# Designing a nanobody against a DUF1870 family protein

Target, a DUF1870 family protein from Actinomycetaceae: MRSDLNISLTLRSYREALGLTQDEASRYVGVKQATWSRWEGGKSHPQDPNGVIDDLEDIMNFRDEILDELCEVVEHKSAVLGDPTVTLVTYPTDEAFHAANPRAREKNIPSAIHRSAAAICAHLASEDRGITVRLVE

Starting nanobody, numbered sequentially rather than by an antibody scheme: EVQLQESGGGLVQAGGSLRLSCAASGRPVSRIKMGWFRQAPGKEREFVAEISGKDGRTYYADSVKGRFTISRDNAKNTVYLQMNSLKPEDTAVYYCAAADLDNGGYAYWGQGTQVTVSS

In silico complex, binder last:
Amino acid sequence: MRSDLNISLTLRSYREALGLTQDEASRYVGVKQATWSRWEGGKSHPQDPNGVIDDLEDIMNFRDEILDELCEVVEHKSAVLGDPTVTLVTYPTDEAFHAANPRAREKNIPSAIHRSAAAICAHLASEDRGITVRLVE
Amino acid sequence: EVQLQESGGGLVQAGGSLRLSCAASGRPVSRIKMGWFRQAPGKEREFVAEISGKDGRTYYADSVKGRFTISRDNAKNTVYLQMNSLKPEDTAVYYCAAADLDNGGYAYWGQGTQVTVSS
Repeated sequence: MRSDLNISLTLRSYREALGLTQDEASRYVGVKQATWSRWEGGKSHPQDPNGVIDDLEDIMNFRDEILDELCEVVEHKSAVLGDPTVTLVTYPTDEAFHAANPRAREKNIPSAIHRSAAAICAHLASEDRGITVRLVE
Repeated sequence: EVQLQESGGGLVQAGGSLRLSCAASGRPVSRIKMGWFRQAPGKEREFVAEISGKDGRTYYADSVKGRFTISRDNAKNTVYLQMNSLKPEDTAVYYCAAADLDNGGYAYWGQGTQVTVSS
């Protein structure tokens, strides 16, 4: 499963792909930021590295769900409403995100995940459909 | 803008069943995320069930999983919540909700319908 896994590189790479700060990733898995920093630096290792990876994969799956929702919004606005440039409104804070997204609140997903999904959606809309997407707060 | 109207609430004995309806008007919600929430007296509004706009995937709170089913009839612009094996703990005002077109978060809410489960 993971006998040759570089856990420090894997955690850093997954966190960065998700757009999370070390503080956000550490809070999600329930450790201090300093502990997470030591994990990424190879100065210590998680007791349950597969569990930490599973937690990051859960966030990644949640991000993918948001991405699907936003892509549907963009397609709807472009095709049905005739918008030449589609606007997606992002959340500036976790509080705003959680107030409108109770599943994100339940799982304590940072608002950075919605912004990450929005950026990916904007890229895919341009690449696949030629739709211009603007991100706003 | 979209308006949501819940119906189908009432009084039911524990172990019974009830089906809630949420009729949407103002615009189609056929490809829009829709959900059911509930609020018991003195508690915060809590998530119950959600149906995805894209492919109809469904999600449920742990407390109702296996007992409640969310579904959608696009021809009627209506979302349903089938509630089976009801418990007194399910007593609450049930609200229908719809996502907006700005960021996909829930922004439109119905007035709610009361469900009371007697022991």

The site spans the target's helical stretch from E65 to L81, a strand around V89, and the neighboring Y91, A100 to R103, and H114. The binder's CDR1 and CDR2 bring positive charges to the acidic part of the helix, CDR3 meets the strand, and framework F37 and F47 rest on target P102. Nothing is measured in a lab: all structures and effects are computed. Substitutions always refer to the binder, and each mutant is made from, and compared with, the current lead.

## The helix and the loops facing it

R57K with G104Q ranks far worse than the starting design. Binder R57 forms a salt bridge with target D68, while G104 grazes target E69, L70, V73 and N101. Lysine keeps the charge, but glutamine may crowd that spot; the mutant has no reliable pose to check.

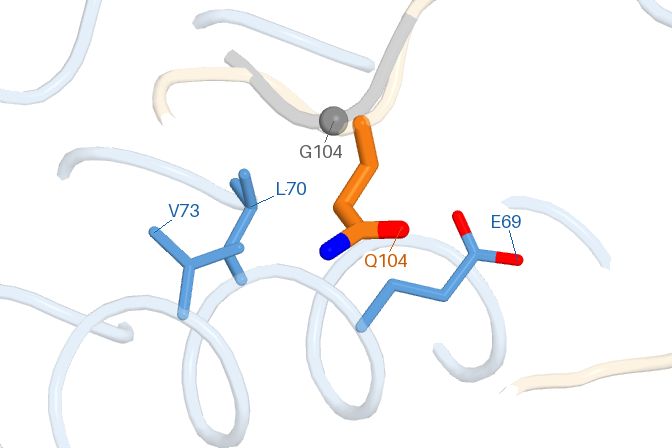
G104Q beside target E69, L70 and V73, with the old side chain gray, the new one orange and target residues blue. Dashes in these pictures mark polar contacts in a single prediction; the text goes by what most predictions agree on, which may be fewer bonds.

G105A plus Y106W is expected to reduce affinity sharply. Binder G105 skims target Y91, A100 and N101; Y106 lies on target P102 and shares a backbone hydrogen bond with A100. Both substitutions add bulk, which could disturb this fit, and the placement becomes uncertain.

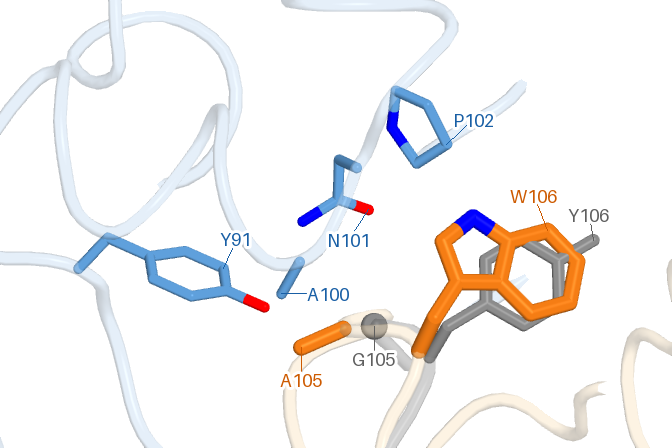
Y106W and G105A, overlaid on the lead's pose, near target Y91, A100, N101 and P102.

Combining R31H, K33Y, G104H and G105K also ranks much worse, with no dependable complex. Binder R31 and K33 pair with target E72 and E69, respectively. Histidine and tyrosine largely give up that charge, while both CDR3 glycines acquire large side chains. Either effect could be responsible.

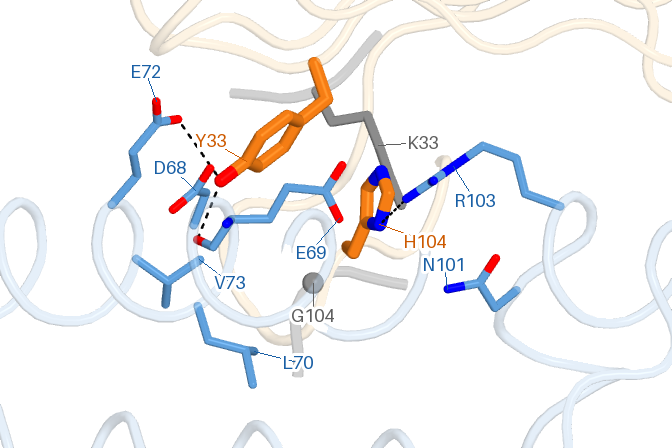
G104H and K33Y among target D68, E69, L70, E72, V73, N101 and R103.

For K33R with L101F, a large reduction in affinity is expected. Arginine could in principle still pair with target E69. Binder L101 lies against target H76 and K77, with a backbone hydrogen bond to K77, and a rigid ring may fit poorly there. The pose is too uncertain to tell.

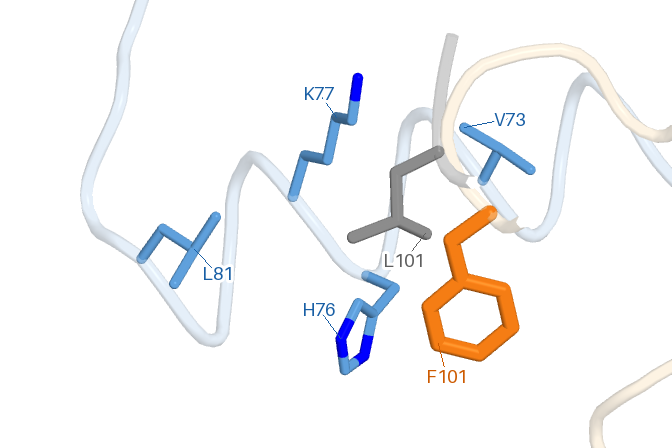
L101F near target V73, H76, K77 and L81.

The mutant carrying R57F, Y59R, L101I and N103Q ranks far worse and cannot be placed reliably. It removes the charge that pairs with target D68 and replaces binder Y59, which hydrogen-bonds to target E65, with a positive side chain near target R103. It also reshapes L101 and lengthens N103, the binder residue nestled against target V89 and Y91.

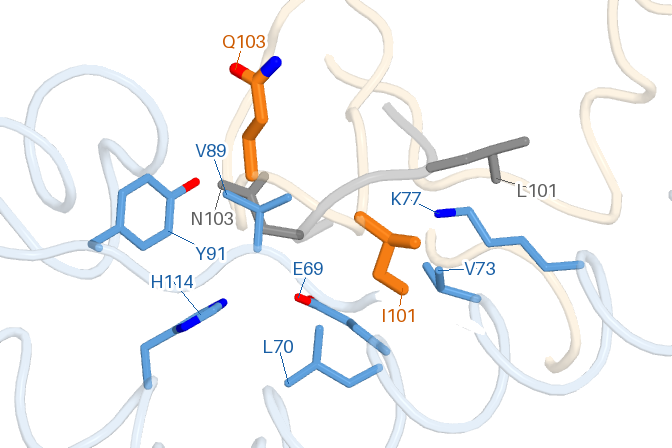
L101I and N103Q, overlaid on the lead's pose, with target V73, K77, V89, Y91 and H114.

Together, R31K, Y59D, G105S and Y106I are expected to reduce affinity greatly. Lysine preserves the charge facing target E72, but aspartate brings a negative charge toward target E65, and isoleucine removes the ring over target P102. No convincing pose emerges, and the causes cannot be separated.

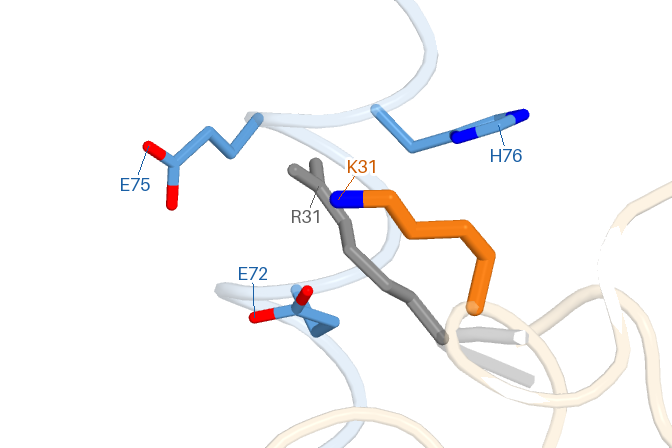
R31K, overlaid on the lead's pose, facing target E72, E75 and H76.

## CDR3 along the strand

K33Y, Y59W, D100G and N103L give a mutant that ranks much worse, its position unresolved. Binder N103 hydrogen-bonds to target Y91 and, through the backbone, to H114; leucine has no polar side chain to offer. The salt bridge to target E69 is forfeited too, while tryptophan adds bulk and glycine may loosen CDR3.

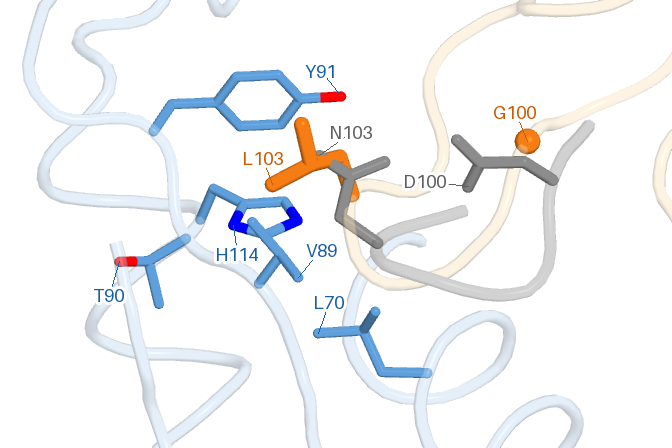
N103L and D100G, overlaid on the lead's pose, near target L70, V89, T90, Y91 and H114.

L101Y with N103V ranks far worse as well. Tyrosine puts a large ring where leucine meets target H76 and K77, and valine's side chain cannot hydrogen-bond to target Y91. Either could explain why the model finds no trustworthy arrangement.

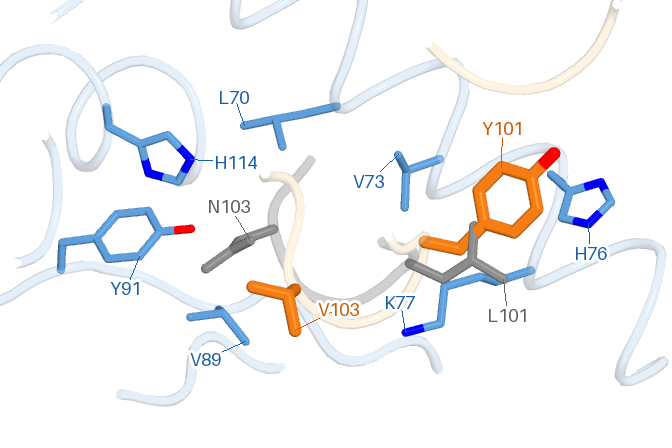
L101Y and N103V with target V73, H76, K77, V89, Y91 and H114.

D100S with N103T is expected to enhance affinity greatly and becomes the current lead. Binder T103 retains asparagine's packing on target V89 and Y91 and its hydrogen bonds to Y91 and H114. S100, like aspartate, only brushes target V73, and binder P28 newly meets target H76. Such similar contacts hardly explain the gain. Threonine resembles valine with a hydroxyl and may suit a partly polar niche, or shedding negative charge may help near the acidic helix.

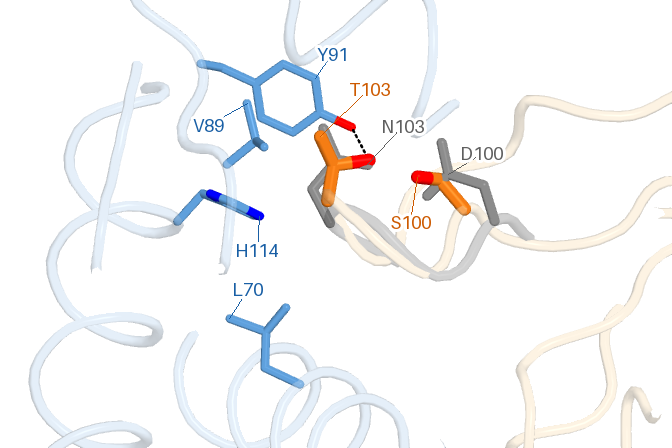
N103T and D100S near target L70, V89, Y91 and H114.

Adding D102N and Y106L ranks far worse, leaving no credible pose. Binder D102 forms a salt bridge with target K77, and both packs against and pairs backbones with target V89. Asparagine keeps the shape without the charge, while leucine removes the aromatic face from target P102.

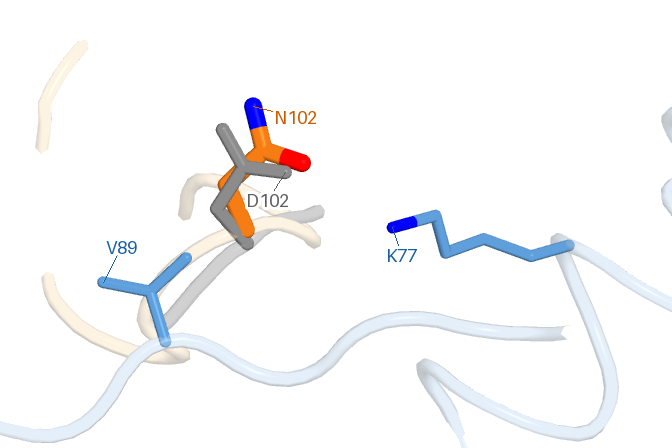
D102N, overlaid on the lead's pose, beside target K77 and V89.

## Around target P102 and R103

Y59A with Y106F ranks better and is carried forward. Binder F106 keeps the packing on target P102 and the backbone bond to A100, so the hydroxyl appears dispensable. A59 still touches target R103 but loses the hydrogen bond to E65. Elsewhere, binder I32 and E50 gain packing on target E72 and R103, respectively, K54 loses its packing on target D68, and binder D62 nears the like-charged target E106. This mixed exchange offers no clear cause.

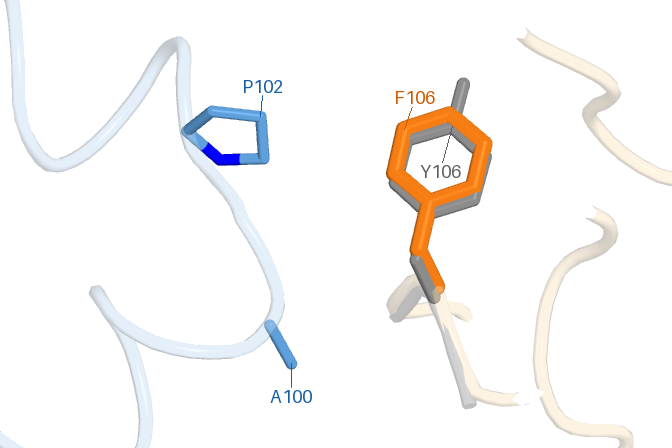
Y106F beside target A100 and P102.

A steep reduction in affinity is expected from K54N, A59K, L101Y and D102E, whose complex is poorly defined. Binder K54 only grazes target E72 in the current lead. More plausibly, lysine at 59 repels target R103, tyrosine crowds target V73, H76 and K77, or the longer glutamate misaligns the salt bridge to K77.

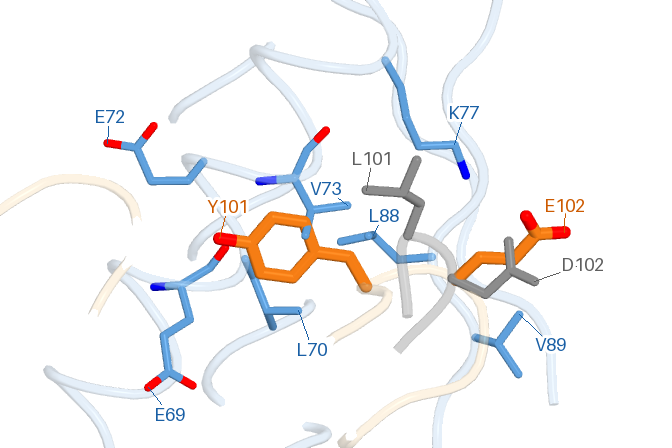
L101Y and D102E, overlaid on the lead's pose, near target E72, V73, K77, L88 and V89.

## The helical face from E65 to V73

M34I, A59Y, A99P and G104A together rank better, and this mutant takes over as the current lead. Where glycine only grazed the helix, binder A104 packs on target E69 and L70, suggesting room for a methyl group. The restored Y59 rests on target R103, as alanine did. Binder I34 and P99, like their predecessors, make no lasting target contact, though they may shape the loops. Binder K33 gains a hydrogen bond to target N101, while P28 and I32 lose their packing on the helix. No single substitution can be credited.

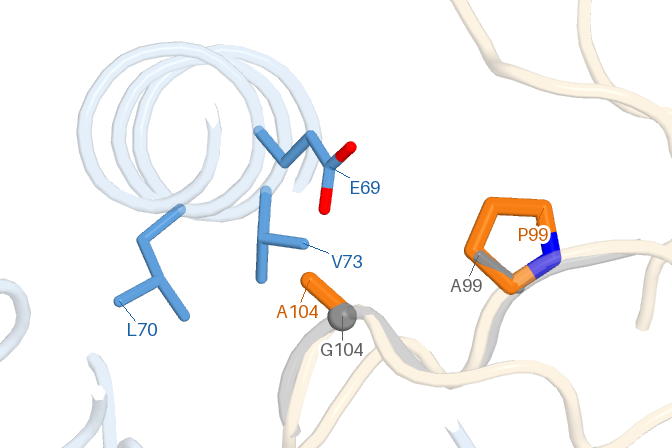
G104A and A99P with target E69, L70 and V73.

D102Y plus A104I is expected to reduce affinity substantially, and no reliable binding mode remains. Tyrosine cannot form the salt bridge with target K77, and isoleucine may overfill the space by target E69 and L70.

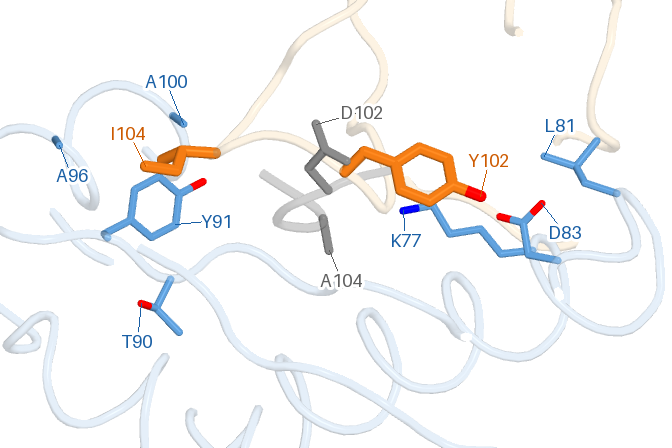
D102Y and A104I, overlaid on the lead's pose, near target K77, L81, T90, Y91 and A100.

I32L with Y59F ranks worse, so the current lead stands. Binder F59 packs on target R103 just as tyrosine does, while L32 loses isoleucine's faint touch on target E72. Binder R27 gains packing on target H76, and R31 and R57 gain salt bridges with target E75 and E65, respectively. The contacts do not explain the decline.

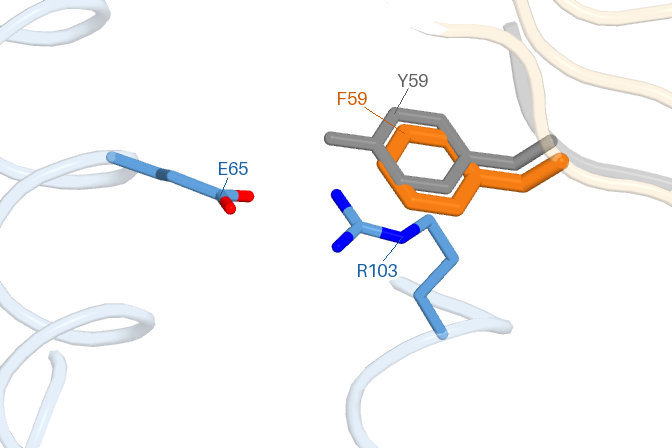
Y59F near target E65 and R103.

## What this target wants

The best design carries M34I, A99P, D100S, N103T, G104A and Y106F. It ranks far better than the start, with a confidently predicted interface.

Its sequence: EVQLQESGGGLVQAGGSLRLSCAASGRPVSRIKIGWFRQAPGKEREFVAEISGKDGRTYYADSVKGRFTISRDNAKNTVYLQMNSLKPEDTAVYYCAAPSLDTAGFAYWGQGTQVTVSS

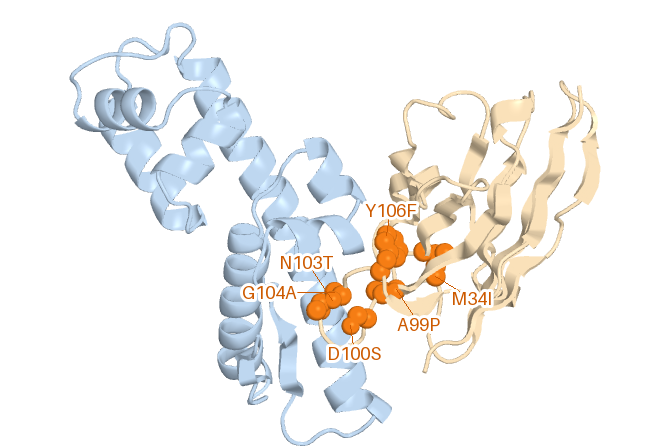
The final complex, with the target pale blue, the binder pale orange and side chains that differ from the start as orange spheres.

The predictions favor a closely fitted CDR3: leucine at 101 against target H76, aspartate at 102 paired with target K77 and V89, a compact polar threonine at 103 by target Y91 and H114, and small residues at 104 and 105. They favor phenylalanine or tyrosine at 106, joining binder F37 and F47 on target P102. Charge pairing completes the interface, with binder K33 at target E69 and binder E50 at target R103. Binder 59 is more forgiving, accepting alanine or tyrosine.

The predictions argue against bulk at binder 104, rings at 101, nonpolar side chains at 103, charge at 59, and replacing K33 or D102. Since every substitution comes with others, these are trends across mutants rather than isolated effects.